User: The target is ribosome maturation factor RimM from Bacillota.

Target sequence: MKWVLIGEVATSHGNRGEIKVIPHTDFPERFLDMSEVRLFGKTDQEPRLVRRLEQARLHKGAVILKLEGVDSIDNAQALRGMHIKVSTAEVVPLPEGSYYIFQLIGLECVTTTGLSLGRITEVLQTGANDVYVVKPPPGLTDQAEILIPVLPHVVLEVDLERGQVLIELIDGLLE

Starting binder: GEEGEEEEEERRRRLRAEMLKKADEAIDLVRRGEPYEEAARELMEEIEEKGMKPLLMVFKAWLPYEIEEEEEKRRRRQ

In silico complex, binder last:
């Protein structure tokens, strides 16, 4: 089963067991519709804890959650640093032209001339523009990875059905 | 071997994240119309010193794009 990160527990909130979560999704309001929360340690491949979500509310760019059985500041603080993830089947569809990271991982980046740059292994989210991390095929470059800035004149098309991303090759990208 | 490659990837990811955060800060200066040239120069030098050539190419594509976008916005207001 594949898991998608949607938040990270930053700290306790108040003294009745609420937790403050920093969202890692463009749609933090999705927390408002959730019935349960799955918490992972940094390296966990499966949920460490699953708790019923009693209440959720948005608060100044973060999400405040009250989980069943987490009733004190000590209990809430014990969850600090844990990751909140959902399965890929629970992901809300995005508007056309927007994509979740899990949809992009594994897509083949191909230039306008048909040259394969390799497949996306990671997407680096930034405040400015995202960056695709691509594992190049052998012999294409001496670098361990190719980084593709997600700019309108560089990433021309994302075709999920073909499994491809069309790239305008810019000077220096393969050096 | 395999364990050595995983450690190198983790180090690379950590360094990439640090440099991208600084790149974001430099781009924010451009978007606000604030002086960016010293921050951009310092970042490019640091990226080169740390051997992060792929990231240098990303920033060299980003910076001119954002500068042009900000100049276009200013022209439209006049």
């Amino acid at each position: 089963m594949k898991w998608v990160l949607i938040g990270e527990v930053a700290t306790s909130h108040g003294n009745r067991g609420e937790i403050k979560v920093i969202p890692h999704t463009d749609f933090p309001e999705r927390f408002l519709d959730m019935s349960e929360v799955r918490l992972f340690g940094k390296t966990d491949q499966e949920p460490r804890l699953v708790r019923r979500l009693e209440q959720a509310r948005l608060h100044k760019g973060a999400v405040i959650l009250k989980l069943e059985g987490v009733d004190s500041i000590d209990n809430a603080q014990a969850l600090r640093g844990m990751h909140i993830k959902v399965s890929t089947a629970e992901v809300v569809p995005l508007p056309e032209g927007s994509y979740y990271i899990f949809q992009l991982i594994g897509l083949e980046c191909v230039t306008t001339t048909g040259l394969s740059l390799g497949r996306i292994t990671e997407v680096l989210q930034t405040g400015a523009n995202d960056v695709y991390v691509v594992k190049p095929p052998p012999g294409l470059t001496d670098q361990a990875e190719i980084l593709i800035p997600v700019l309108p004149h560089v990433v021309l098309e994302v075709d999920l059905e073909r499994g491809q991303v069309l790239i305008e090759l810019i000077d220096g990208l393969l050096e | 071997g395999e364990e050595g490659e995983e450690e190198e990837e983790e180090r690379r990811r950590r360094l990439r994240a640090e440099m991208l955060k600084k790149a974001d800060e430099a781009i924010d200066l451009v978007r606000r119309g604030e002086p960016y040239e010293e921050a951009a120069r310092e970042l490019m030098e640091e990226i080169e010193e740390k051997g992060m050539k792929p990231l240098l190419m990303v920033f060299k594509a980003w910076l001119p794009y954002e500068i042009e976008e900000e100049e276009e916005k200013r022209r439209r207001r006049q």

Advisor: All structures and outcomes here are computational predictions rather than laboratory measurements.

User: Binder Pro54, in helix 3, rests against target Gln143 and Leu147. Is Pro54Asn stronger, weaker or unchanged?

Advisor: Stronger, by prediction, so it becomes the template. Asn54 keeps the Leu147 contact and hydrogen-bonds to target Glu145's backbone, while binder Met57 reaches target Ile170 and Leu173. The gain may come from a hydrogen bond that proline cannot donate.

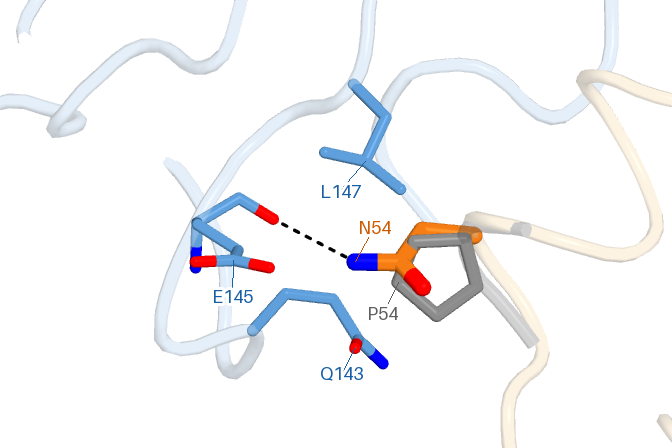
Pro54Asn near target Gln143, Glu145 and Leu147, with the old side chain gray, the new orange and target residues blue. Each close-up shows one of several predicted models, with close polar atoms joined by dashes; the discussion ignores those that don't recur across predictions.

User: Tyr65, in helix 3, lies against target Leu151 and Pro152. Does Tyr65Phe help or harm?

Advisor: Neither, in the prediction, so Tyr65 stays. Phenylalanine keeps both contacts, suggesting the hydroxyl adds little.

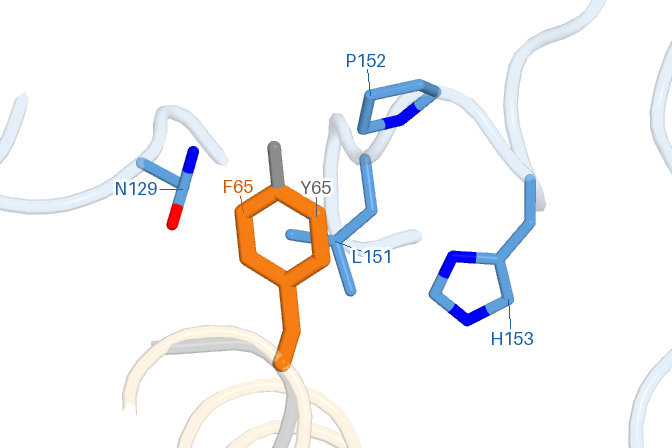
Tyr65Phe beside target Leu151, Pro152 and His153.

User: In helix 1, Glu10 pairs with target Arg57, and Arg13 with target Glu122. Glu66 grazes target Asn129. Does Glu10Ile+Arg13Tyr+Glu66Met weaken binding?

Advisor: Yes, predicted binding is far weaker, and the template stays. Both salt bridges vanish, and the new residues make glancing contact at most. Lost charge pairing is plausible, though no mutation is isolated.

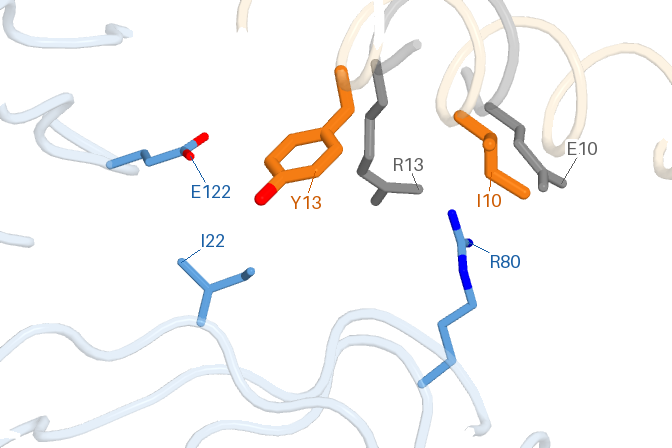
Arg13Tyr and Glu10Ile with target Ile22, Arg80 and Glu122.

User: Arg31, in helix 1, hydrogen-bonds to the backbone of target Gly127 and Ala128. Does Arg31Ala strengthen or weaken the complex?

Advisor: It is predicted to do neither, so Arg31 stays. Alanine loses both bonds, which may be worth little because water can replace them.

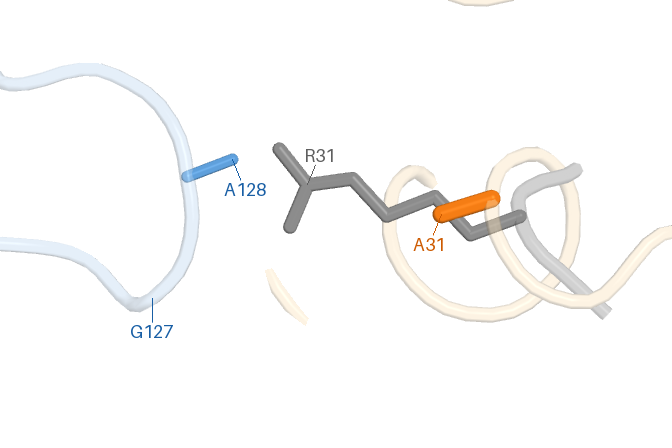
Arg31Ala beside target Gly127 and Ala128.

User: Trp62, in helix 3, touches target Thr126, Asn129, Val131 and Leu151. Would Trp62Phe disrupt binding?

Advisor: No, it enhances predicted binding and joins the template. Phe62 trades Thr126 for target Pro149, which binder Met57 and Ala61 now also reach. The smaller nonpolar ring probably lets the helix settle more snugly.

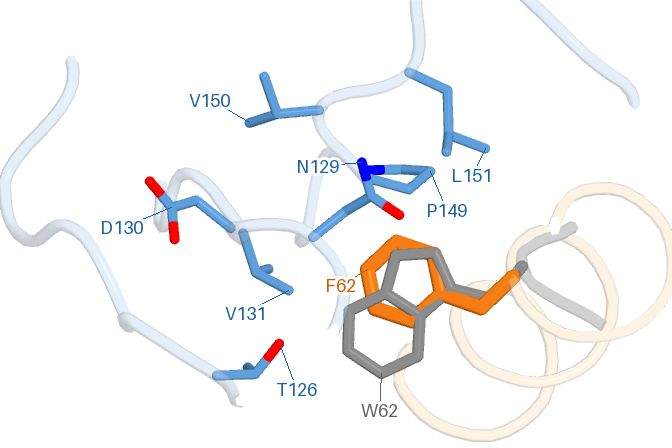
Trp62Phe among target Asn129, Val131, Pro149 and Leu151.

User: Glu69, in helix 3, has no consistent target contact. Is Glu69Met stronger, weaker or unchanged?

Advisor: No change is predicted, and the template stays. Methionine finds no lasting partner either.

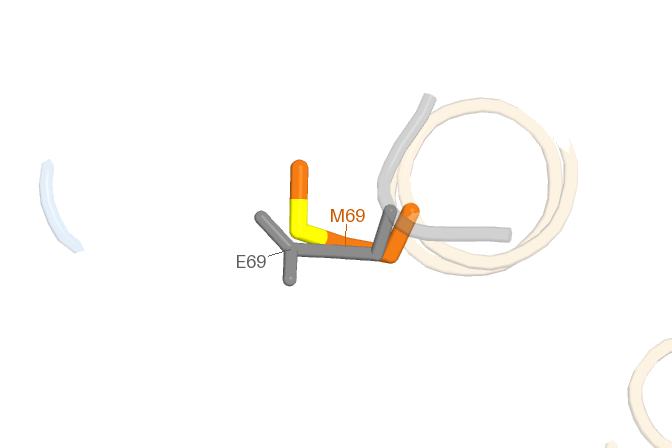
Glu69Met, with no target residue close enough to show.

User: Lys21, in helix 1, also lacks a regular partner. Does Lys21Glu help or harm?

Advisor: Neither, computationally, so Lys21 stays. Glutamate also stays clear of the target, which probably makes the charge reversal harmless.

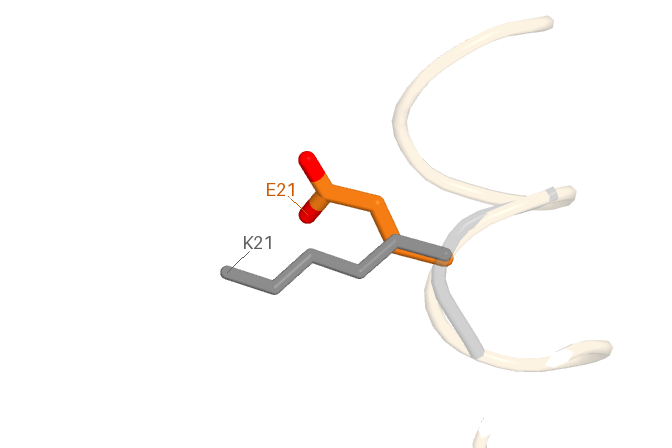
Lys21Glu, with no target residue near enough to draw.

User: Arg12 pairs with target Glu145, Leu20 touches target Leu124 and Thr126, and Tyr65 meets target Leu151 and Pro152. Does Arg12Leu+Leu20Glu+Tyr65Asp weaken binding?

Advisor: Yes, greatly in the prediction, so the template stays. No reliable bound arrangement emerges, leaving the new contacts unknown. Removing a salt bridge and placing acids against nonpolar patches could each contribute.

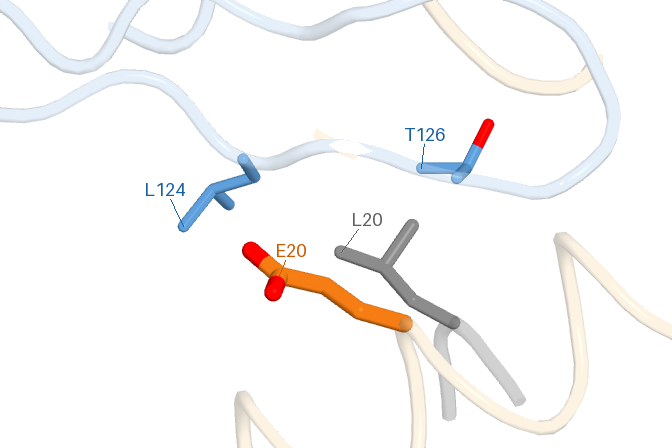
Leu20Glu overlaid on the template's pose, near target Leu124 and Thr126.

User: Does Leu20Met, at that helix 1 contact with target Leu124 and Thr126, strengthen or weaken the complex?

Advisor: Neither, as modelled, so Leu20 stays. Methionine only brushes those residues and target Val131, apparently an adequate nonpolar substitute.

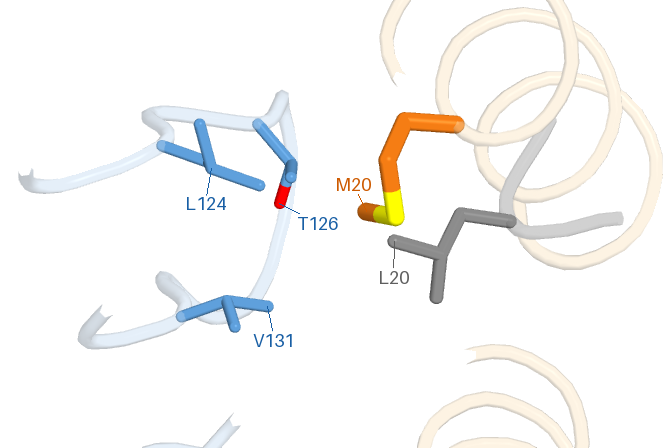
Leu20Met near target Leu124, Thr126 and Val131.

User: Val30 has no stable target contact. Asn54 hydrogen-bonds to target Gln143 and the Glu145 backbone, and Tyr65 covers target Leu151 and Pro152. Would Val30Leu+Asn54Gln+Tyr65Asp disrupt binding?

Advisor: Yes, predicted binding suffers badly, and the template stays. Leu30 and Asp65 lack lasting contacts, while the longer Gln54 bonds instead to the backbone of target Leu147, Gly172 and Leu173. Losing the ring at 65 may matter, but the effects cannot be separated.

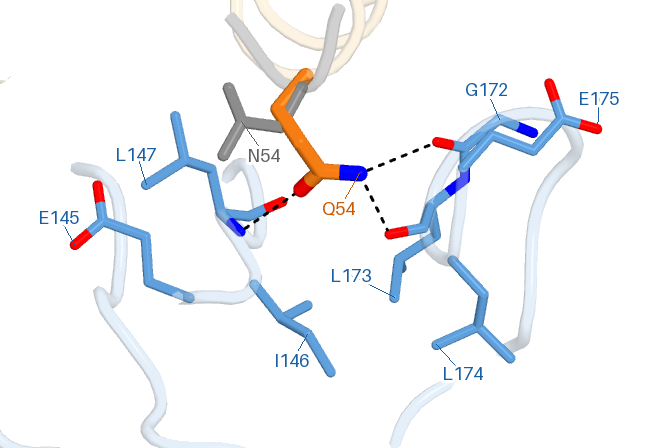
Asn54Gln among target Glu145, Leu147, Gly172 and Leu173.

User: Ala61, in helix 3, sits against target Pro149. Is Ala61Ile stronger, weaker or unchanged?

Advisor: Weaker, by prediction, so Ala61 stays. Isoleucine only skims target Pro149, Leu151 and Ile170, and binder Met57 loses Pro149 and Ile170. The branched side chain probably props the surfaces apart.

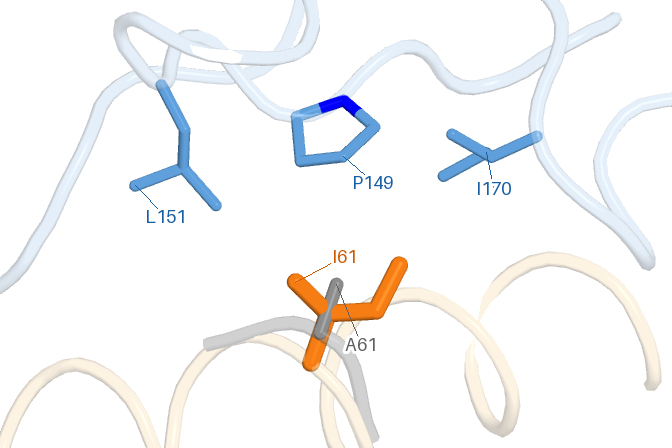
Ala61Ile near target Pro149, Leu151 and Ile170.

User: Does Ala61Ser, at the same Pro149 contact, help or harm?

Advisor: Neither, in the prediction, and the template stays. Serine keeps the contact, suggesting small size matters more here than polarity.

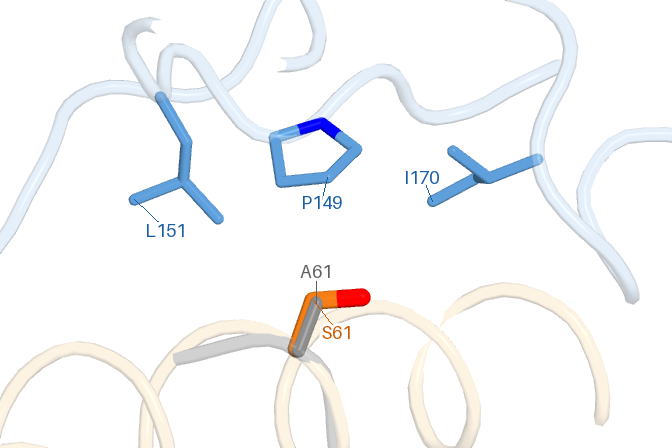
Ala61Ser near target Pro149, Leu151 and Ile170.

User: Leu55, in helix 3, leans on Leu147 in a target strand. Does Leu55Asp weaken binding?

Advisor: Yes, predicted binding falls sharply, so Leu55 stays. Aspartate hardly reaches Leu147, and binder Arg16 loses its salt bridge to target Glu122. A short, charged side chain is probably poor cover for this greasy spot.

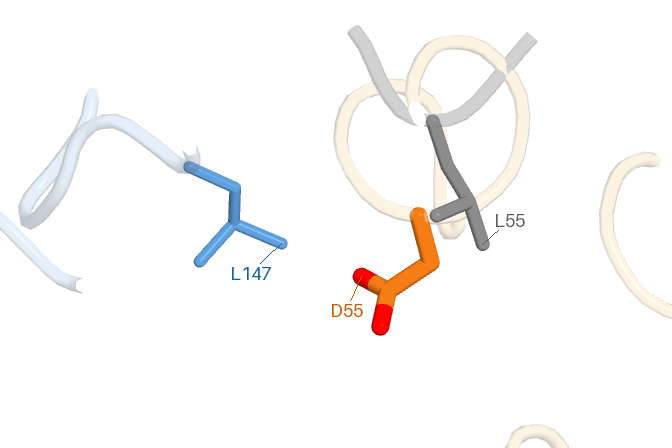
Leu55Asp beside target Leu147.

User: Leu20 touches target Leu124 and Thr126, Lys53 grazes target Glu175, and Pro64 has no regular partner. Does Leu20Phe+Lys53His+Pro64Gly strengthen or weaken the complex?

Advisor: It strengthens the modelled complex, and all three enter the template. Phe20 adds target Val131, His53 still grazes Glu175, and Gly64 has no lasting contact. Binder Phe62 also gains target Ala128. Fuller packing or removing a helix proline could help, but no mutation earns individual credit.

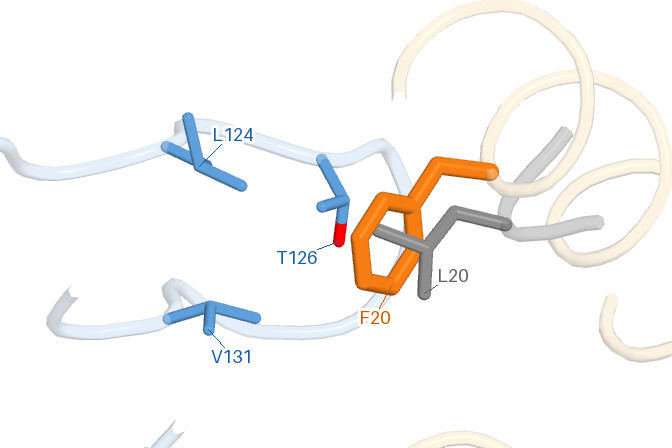
Leu20Phe beside target Leu124, Thr126 and Val131.

User: Phe62 nestles among target Ala128, Asn129, Val131, Pro149 and Leu151. Would Phe62Tyr disrupt binding?

Advisor: Yes, severely in the prediction, so Phe62 stays. Tyrosine hydrogen-bonds to the backbone of target Asp130 and Val150 but loses Ala128 and Val131. Binder Asp24 also loses its bond to target Gly127. The new bonds probably cannot repay burying a hydroxyl and shifting the ring.

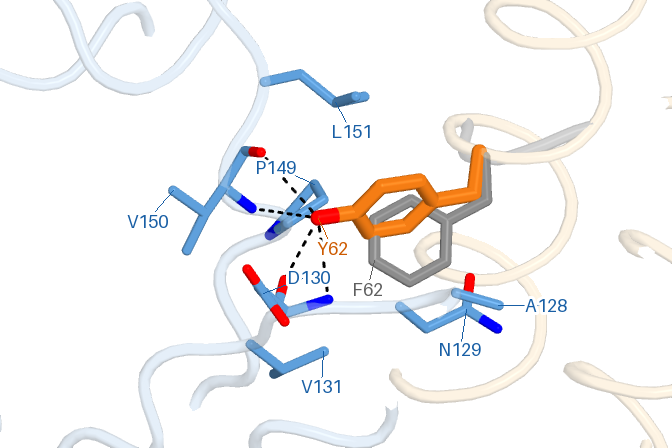
Phe62Tyr near target Asp130, Val131, Pro149 and Val150.

User: Arg31 bonds to target Gly127's backbone, Phe62 fills that pocket, and Tyr65 meets target Leu151 and Pro152. Is Arg31Glu+Phe62Met+Tyr65Asp stronger, weaker or unchanged?

Advisor: Weaker, by prediction, and the template stays. Glu31 loses contact, Met62 keeps only target Asn129 and Pro149, and Asp65 only Leu151. Reduced aromatic packing is a likely cause, though the mutations are not separated.

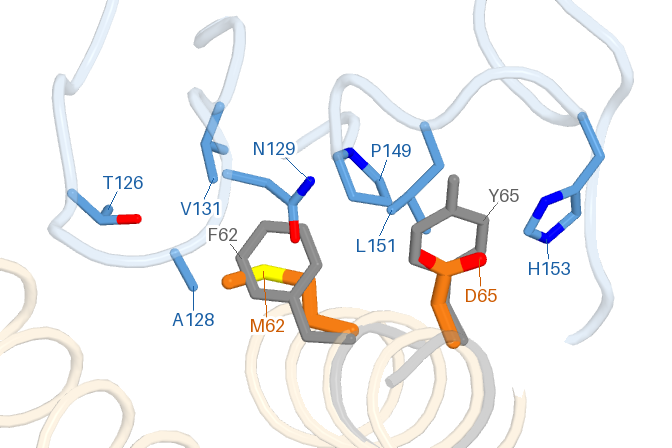
Phe62Met and Tyr65Asp near target Asn129, Pro149 and Leu151.

User: Glu6 pairs with target Lys60, Ile27 touches target Ala128, and Phe62 occupies its pocket. Does Glu6Gln+Ile27Asn+Phe62Arg help or harm?

Advisor: It greatly harms predicted binding, so the template stays. Gln6 loses the salt bridge, while Asn27 still touches Ala128. Arg62 hydrogen-bonds to target Thr126 and the Asn129 backbone but leaves Val131 and Leu151. Charge in that pocket may be costly, though the other mutations could contribute.

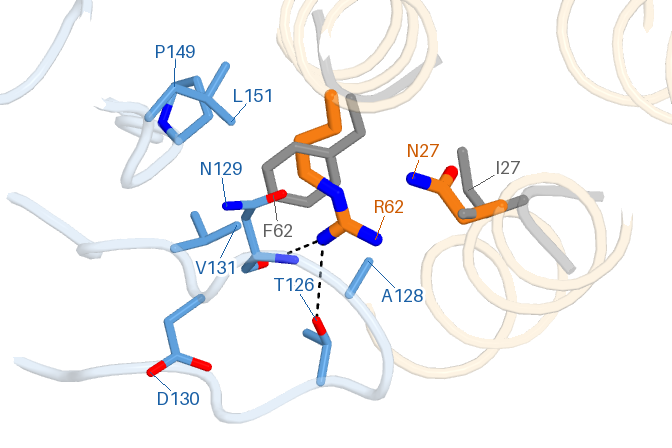
Phe62Arg and Ile27Asn near target Thr126, Ala128, Asn129 and Pro149.

User: Which design is best overall?

Advisor: The template carrying Leu20Phe+Lys53His+Pro54Asn+Trp62Phe+Pro64Gly, which has a confidently modelled interface and is predicted to bind far better than the start.

Its sequence: GEEGEEEEEERRRRLRAEMFKKADEAIDLVRRGEPYEEAARELMEEIEEKGMHNLLMVFKAFLGYEIEEEEEKRRRRQ

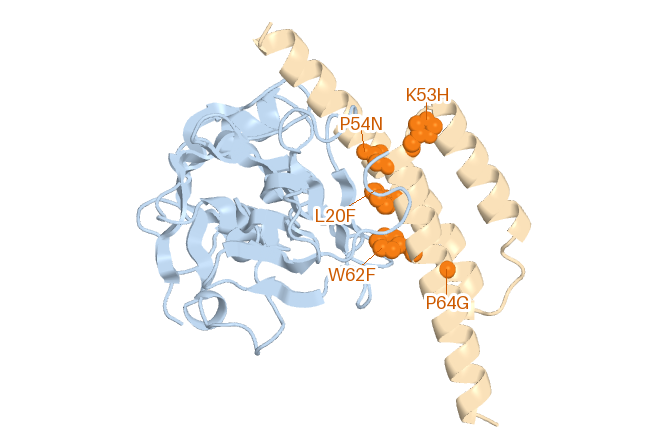
The final complex, with the target pale blue, the binder pale orange and changed side chains as orange spheres.

User: What does this target want from a binder?

Advisor: The predictions favor nonpolar cover from helix 3: leucine at binder position 55 against target Leu147, Met57 and Val58 around target Pro149, and phenylalanine at 62 between target Val131 and Leu151. They favor a small residue at 61 and asparagine at 54 to bond with the target backbone. Either tyrosine or phenylalanine serves at 65.

In helix 1, the best design places Phe20 against target Leu124 and Val131, and keeps Arg12, Arg13 and Arg16 facing target Glu122 and Glu145, although those arginines are never mutated alone. Binder positions 21, 31 and 69 tolerate the substitutions tried.

The predictions disfavor aspartate at 55, bulk at 61, and tyrosine or, less severely, tryptophan at 62. Aspartate at 65 is suspect but appears only in combinations. Extra hydrogen bonds seem a poor trade for close nonpolar packing.